Side-chain swaps in a minibinder against a Bdellovibrio ASCH domain-containing protein

The target was an ASCH domain-containing protein from Bdellovibrio.

Target sequence: MTYAESVTKMWQTYHEALGVLVPAAIVADSFSDNPQEATELSVLVDKGVKRATASALWSFEKTSTEIPAVGGIFIVTDGKGEAVCIVKTTKVSIIPFNEISEDNAFTEGEGDKSLKYWRRVHIEFYKRQFAPLGLTFEETMPIVFEEFEKVFP

Starting minibinder sequence: RFELLRRLYRRLSTRPLPRATLEVYLQIMGFKFGERERYRAAAERFRGDAAGLQRFLQEDIARRLAEQ

Structure prediction before any mutation:
């Protein structure tokens, strides 16, 4: 994988600032399958407004993506693949979609931060994500709810 | 298909994992196999015993992988 120069520089700068060896494997990703939305969400993360992300557990069966663990970090990129900030995972919970709470939606920090908004946009997103994978959206499907905090810069 | 289980098994087999991580794995197993109560009971059974819980998960996953 080839990363933008901003990503490799941020990864190096962060680890050097901690006084540790720079890991060879960079971990970077954006939020959303839409570049404009990815940019908007990256701004919310950078401001400390967006502090969680919600992935469908069944998607991990279809990808090589690792289940997040507390203490894990990654670079958040914008819709152009440029580095915005580094976040560190603070908590991971497996929650049925229909048990996602108002507090969870607020922590994820998207839109008006309401559960109603959260449910609408995530149903639309998961249905889009699932169609090419042959998966079906269900209200009881398990969500990997990953909470994080910005740690750099 | 059990690609996720193989990844979890590798993690469980390389080093001791924090209790919080083991509890996430229990929840994953509960959803994947429709056995949420069994894995909740395992969390209780191994309260204060992270090493025992980790061995439980290793053995449980190994058994399910062998049944493929």
């Amino acid at each position: 994988m080839t990363y933008a120069e901003s990503v490799t520089k941020m990864w190096q700068t962060y680890h050097e600032a901690l006084g540790v060896l720079v890991p060879a494997a960079i971990v970077a990703d954006s939020f959303s399958d839409n570049p404009q939305e990815a940019t908007e969400l990256s701004v919310l993360v950078d401001k400390g407004v967006k502090r969680a992300t919600a992935s469908a557990l069944w998607s991990f069966e279809k990808t090589s993506t690792e289940i997040p663990a507390v203490g894990g970090i990654f670079i958040v990129t914008d819709g152009k693949g440029e580095a915005v900030c580094i976040v560190k995972t603070t908590k991971v919970s497996i929650i049925p979609f229909n048990e996602i709470s108002e507090d969870n939606a607020f922590t994820e920090g998207e839109g008006d931060k309401s559960l109603k908004y959260w449910r609408r946009v995530h149903i639309e997103f998961y249905k889009r994500q699932f169609a090419p994978l042959g998966l079906t959206f269900e209200e009881t499907m398990p969500i990997v709810f990953e909470e994080f905090e910005k740690v750099f810069p | 298909r059990f690609e996720l289980l193989r990844r979890l098994y590798r993690r469980l087999s390389t080093r001791p994992l924090p209790r919080a991580t083991l509890e996430v794995y229990l929840q994953i197993m509960g959803f994947k196999f429709g056995e949420r109560e069994r894995y909740r009971a395992a969390a209780e059974r191994f309260r204060g015993d992270a090493a025992g819980l980790q061995r439980f998960l290793q053995e449980d996953i190994a058994r399910r992988l062998a049944e493929q």

All structures and effects on binding described here were predicted by computation rather than measured.

The first variant carried T21Y in binder helix 2, where threonine only grazed the target's A69. It was predicted to engage the target far less tightly than the starting design, which remained the reference. No reliable bound arrangement emerged, perhaps because a large, rigid ring could not fit against this target loop.

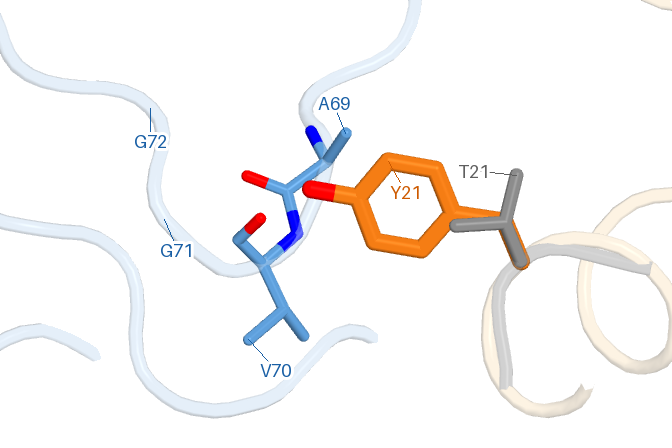
T21Y overlaid on the earlier design's pose near target A69, V70, G71 and G72, with the old side chain gray, the new one orange and target residues blue. The close-ups each come from a single predicted structure, whose polar contacts are dashed; the description keeps to bonds found in a majority of the models.

A42V replaced an alanine in binder helix 3 that made no lasting contact with the target. The swap seemed to help predicted binding, and this variant became the reference. Valine made no lasting contact either, so the contacts did not explain the gain.

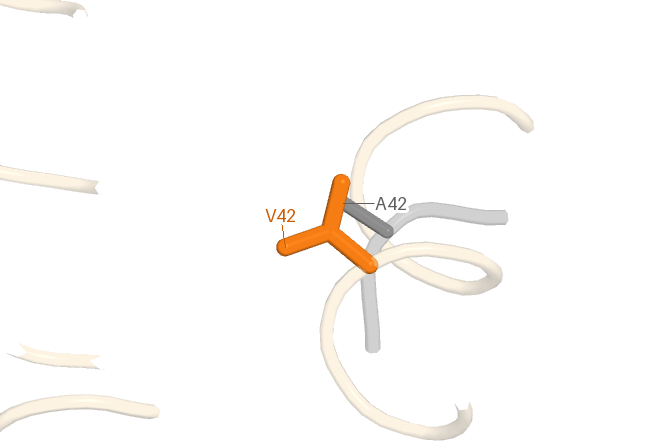
A42V, with no target residue close enough to be drawn.

F31I changed a helix 2 phenylalanine that lay against the target's I94, P96 and P142. The predicted outcome was a decline in binding, and the swap was dropped. Isoleucine reached the same three residues, but binder L4 lost target I67, and binder I28 lost target L57 and I67. The smaller, branched side chain may have altered how the binder sat in this background.

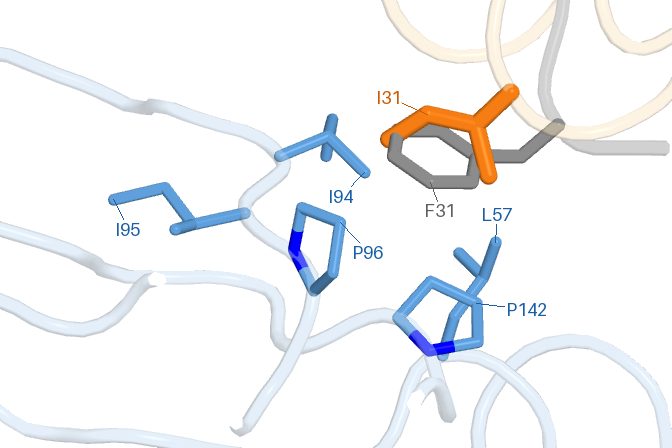
F31I beside target L57, I94, I95, P96 and P142.

L4V shortened a helix 1 leucine that rested on the target's E61 and I67. Predicted affinity worsened sharply, and leucine was retained. Valine touched only E61, suggesting that it was too short to fill the space leucine had occupied.

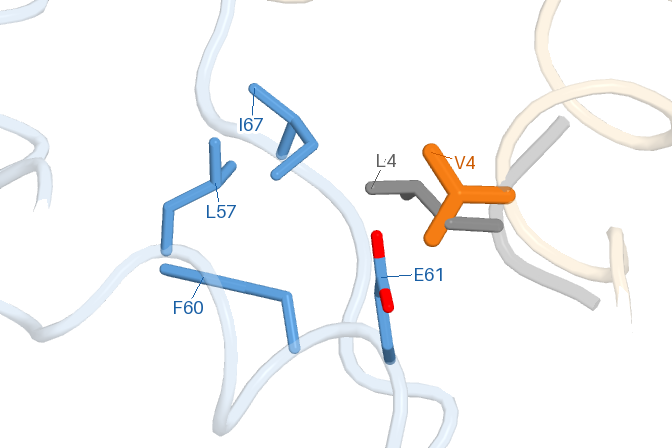
L4V with target L57, F60, E61 and I67.

I28W was made in helix 2, where isoleucine nestled among the target's L57, I67 and I94. In the prediction it underperformed the reference by a wide margin and was discarded. Tryptophan kept L57 and I67 and both touched and hydrogen-bonded to target E61, but lost I94. Binder L4 lost I67, and binder R7 traded its hydrogen bond to the target's F60 backbone for one to S64. The bulky indole probably displaced neighboring packing, at a cost the new bonds did not repay.

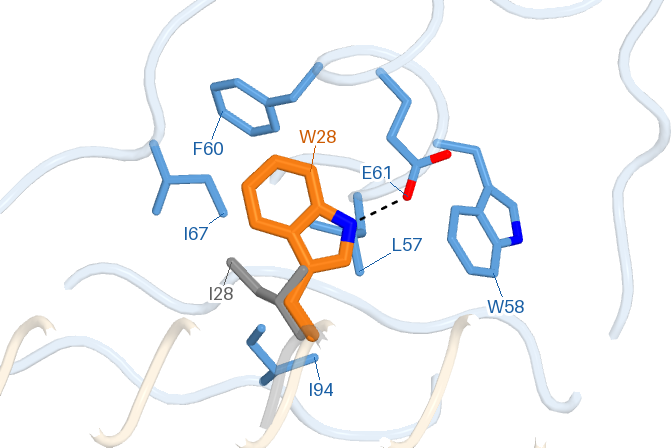
I28W among target L57, W58, F60, E61, I67 and I94.

The next variant combined T21R, G30A and I61F. Binder T21 brushed the target's A69 and V70, whereas binder G30 (helix 2) and I61 (helix 4) had no persistent target contact. One would expect this variant to bind far more weakly than the reference, and it was not kept. Arginine only skimmed A69, the other two new residues stayed off the target, and binder L4 and I28 both lost target I67. The loss could not be assigned to any one swap.

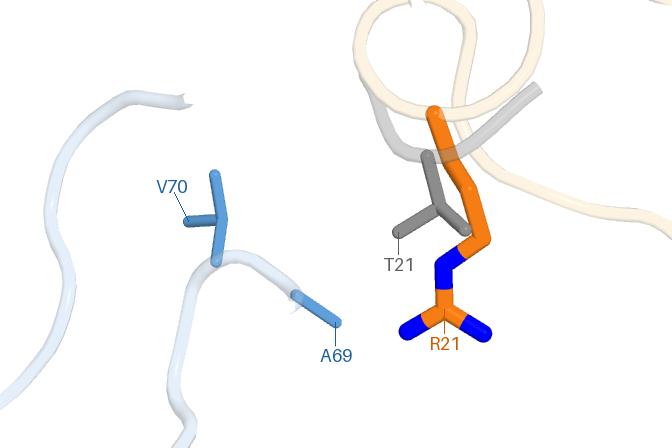
T21R next to target A69 and V70.

F31V placed valine where the binder's phenylalanine met target I94, P96 and P142. The binder bearing it was predicted to engage the target less tightly than the reference, which was unchanged. Valine held I94 and P142 but not P96, and binder L4 lost target I67. With the surrounding binder residues as they were, valine probably covered this nonpolar patch less completely than the ring.

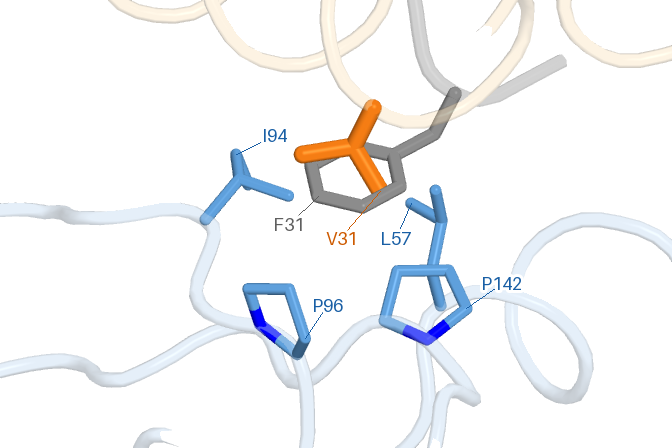
F31V with target L57, I94, P96 and P142.

L4F enlarged the binder leucine that contacted target E61 and I67. It seemed to hurt predicted binding and was set aside. Phenylalanine kept both partners and added target L57, while binder F31 gained target I95 and binder I28 lost I67. The ring may have crowded I28, so that touching more residues did not amount to a better fit.

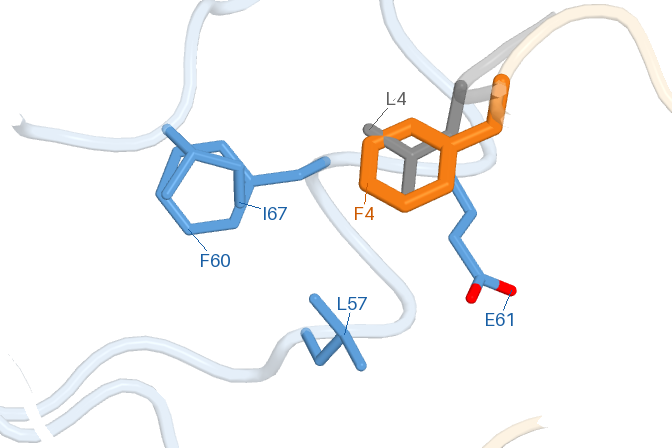
L4F near target L57, F60, E61 and I67.

F2Y, L4Y and R7H were introduced together. Binder F2, in the loop before helix 1, grazed target E61, and L4 lay on E61 and I67. Binder R7, in helix 1, hydrogen-bonded to the target's F60 backbone and leaned on S64. The computed outcome was a steep decline, and none of the swaps was kept. Y2 had no stable contact, while Y4 touched target F60, E61 and S64 and bonded to the T65 backbone. H7 gave up arginine's contacts for target E66, which binder R11 also reached. Helix 1 may have shifted along the target loop, although no swap was tested separately.

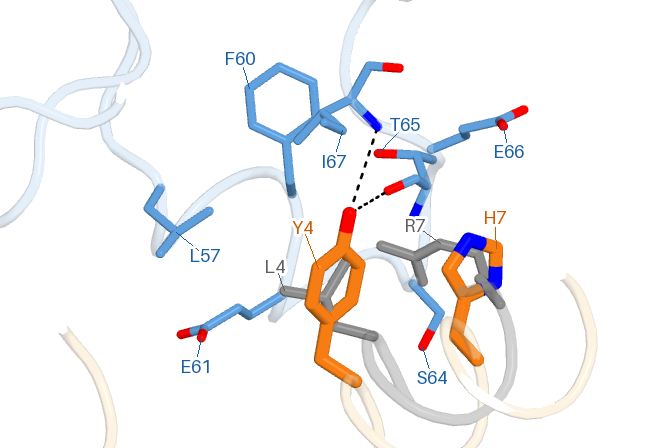
L4Y and R7H alongside target L57, F60, E61, S64, T65, E66 and I67.

V24W altered a helix 2 valine that sat on the target's strand residues V92 and I94. Predicted affinity worsened greatly, and valine stayed. The variant could not be placed on the target with confidence, plausibly because this snug site had no room for an indole.

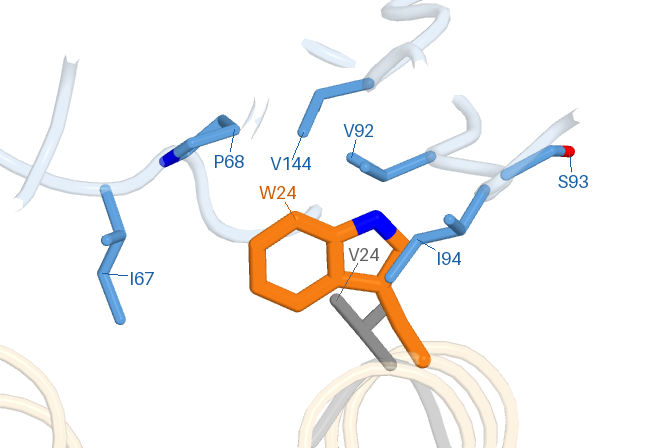
V24W amid target I67, P68, V92, S93, I94 and V144.

L4N substituted a polar amide for the binder leucine lying against target E61 and I67. The variant fell far short of the reference in predicted binding and was dropped. Asparagine touched E61 and hydrogen-bonded to its backbone, but did not reach I67. Binder I28 also lost I67, and binder R7 lost its bond to target F60. One hydrogen bond was apparently a poor exchange for leucine's nonpolar bulk.

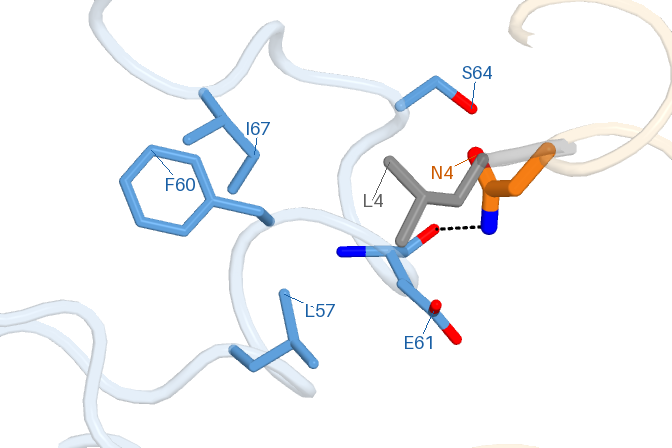
L4N facing target L57, F60, E61, S64 and I67.

L4I exchanged the same leucine, with its contacts to target E61 and I67, for an isomer. This variant would be expected to bind more weakly than the reference, so leucine was again retained. Isoleucine met target L57, F60 and E61 but missed I67. Since size and hydrophobicity were essentially conserved, the position of the branch probably mattered, either for fit or for helix stability.

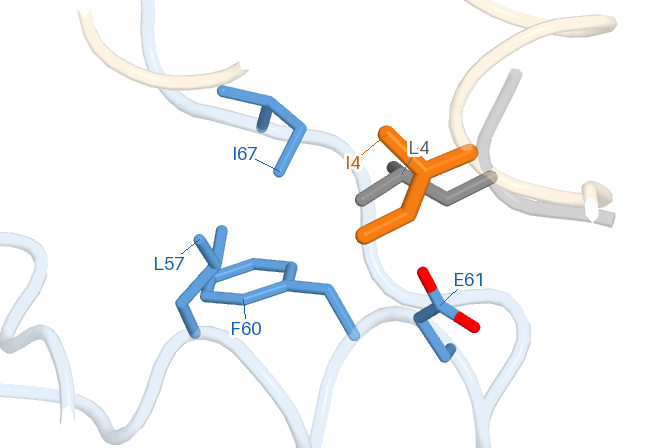
L4I beside target L57, F60, E61 and I67.

T21Q changed the binder threonine that lightly touched target A69 and V70. The resulting binder was predicted to engage the target more tightly and became the reference, now carrying A42V and T21Q. Glutamine lay against A69 and hydrogen-bonded to the backbone of target P68 and V70. Its slender, neutral side chain, able to donate and accept hydrogen bonds, appeared to suit this loop in a way that tyrosine and arginine had not.

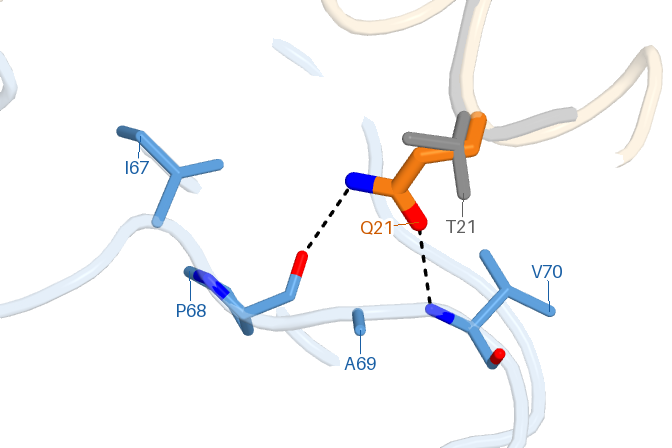
T21Q with target I67, P68, A69 and V70.

R10E, F31V and K32I were then combined. Binder R10, in helix 1, had no lasting target contact, F31 covered target I94, P96 and P142, and K32, in helix 2, formed a salt bridge with target E61. The set seemed to help predicted binding, and all three swaps entered the reference. E10 stayed off the target, V31 kept all three of phenylalanine's partners, and I32 gave up the salt bridge to rest on target W58. Binder L4 gained target L57 and a backbone hydrogen bond to E61, and binder Q27 gained a bond to the target's V92 backbone. Meanwhile, binder L4 and I28 lost target I67, and binder R7 lost a bond to target T63. F31V alone had been unfavorable, so its effect may have depended on its neighbors, with the new nonpolar contact to W58 perhaps compensating. No single swap could be credited.

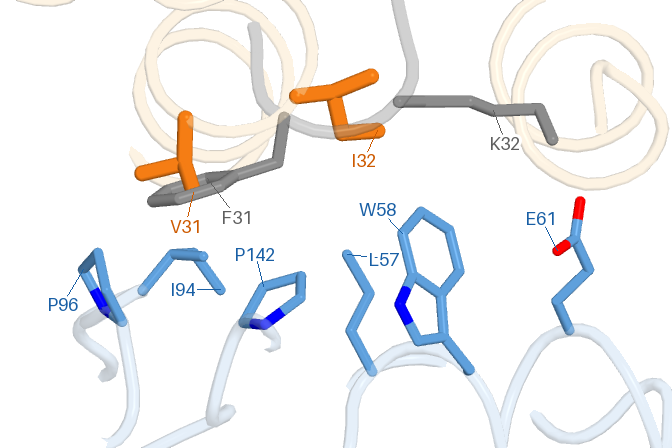
F31V and K32I near target L57, W58, E61, I94, P96 and P142.

V31R introduced a charge where the binder's valine contacted target I94, P96 and P142. The predicted result was a large decline, and the reference stood. No dependable complex was obtained, consistent with a long, charged side chain being ill suited to a nonpolar patch.

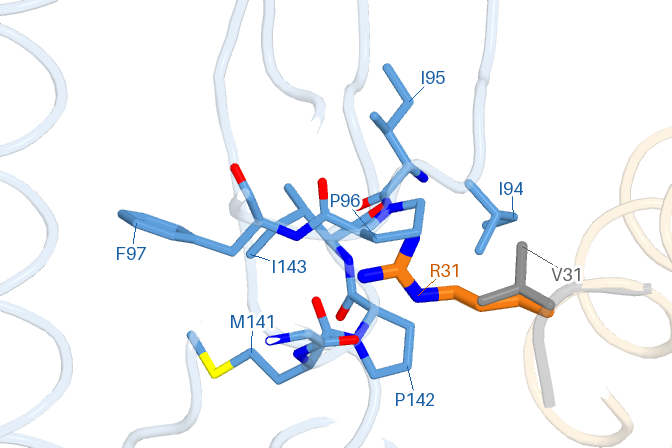
V31R overlaid on the earlier design's pose, near target I94, P96, F97, M141 and P142.

V24I, Q27F and V31Y were made together in helix 2. Binder V24 rested on target V92 and I94, Q27 hydrogen-bonded to the backbone of both and touched I94, and V31 met I94, P96 and P142. Computed affinity worsened severely, and the set was discarded. The binding mode was left unresolved. Phenylalanine could not make glutamine's hydrogen bonds, and three larger residues may have overfilled this face, but their effects were not separated.

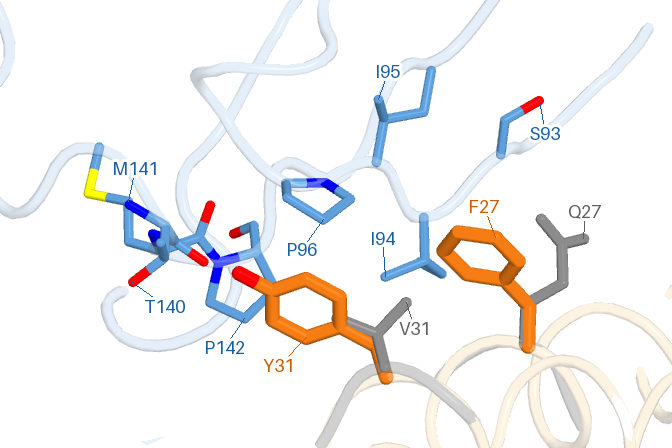
Q27F and V31Y overlaid on the earlier design's pose, near target S93, I94, I95, P96 and P142.

R11V removed a helix 1 arginine that formed a salt bridge with target E66. The variant roughly matched the reference in predicted binding and was not carried forward. Valine made no persistent contact, which suggested that the bridge contributed little, as is common for solvent-exposed charge pairs.

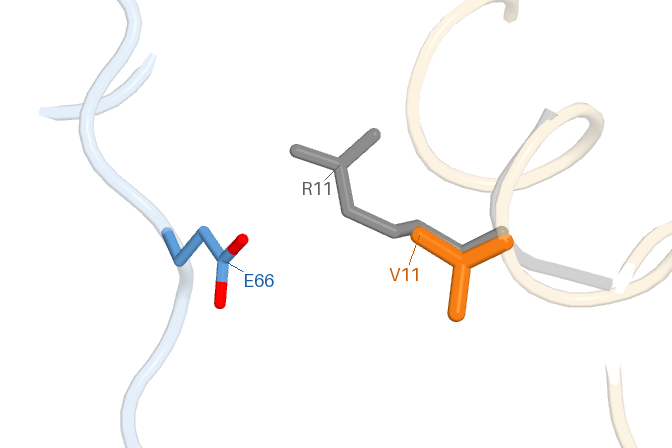
R11V and target E66.

The best design overall carried R10E, T21Q, F31V, K32I and A42V. It was predicted to bind far better than the starting design, with a confidently modelled interface.

Final minibinder sequence: RFELLRRLYERLSTRPLPRAQLEVYLQIMGVIFGERERYRAVAERFRGDAAGLQRFLQEDIARRLAEQ

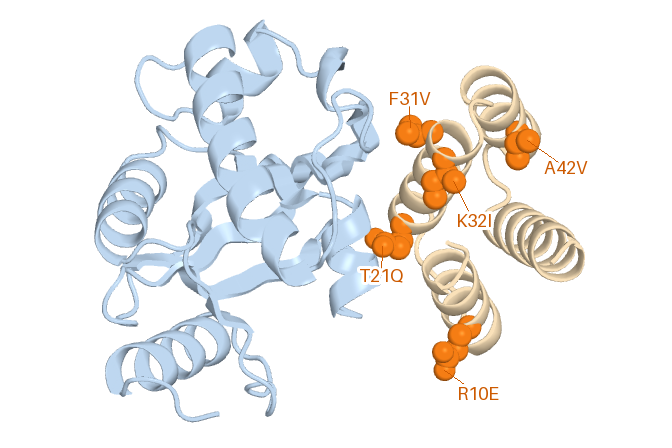
The final complex, with the target pale blue, the binder pale orange and side chains that differ from the start shown as orange spheres.

Taken together, the predictions favored a binder face of modestly sized aliphatic residues: L4 against target L57 and E61, V24 on V92 and I94, I28 on L57 and I94, V31 on I94, P96 and P142, and I32 on W58. Leucine was preferred to every alternative tried at position 4. Valine at position 31 was favored only in the company of R10E and K32I, and phenylalanine did better without them. Contact with target I67, though often lost in weaker variants, was also absent from the best design.

Around this face, the favored design used long polar side chains to hydrogen-bond with the target's backbone: R7 to F60 and T65, Q21 to P68, and Q27 to V92 and I94. Of these, only Q21 was supported by a single swap. Binder R36 formed a salt bridge with target E99 that went untested, while the bridges from binder positions 11 and 32 appeared dispensable. The predictions argued against large aromatic residues at binder positions 4, 21, 24 and 28, a shorter or polar residue at position 4, and arginine at position 31.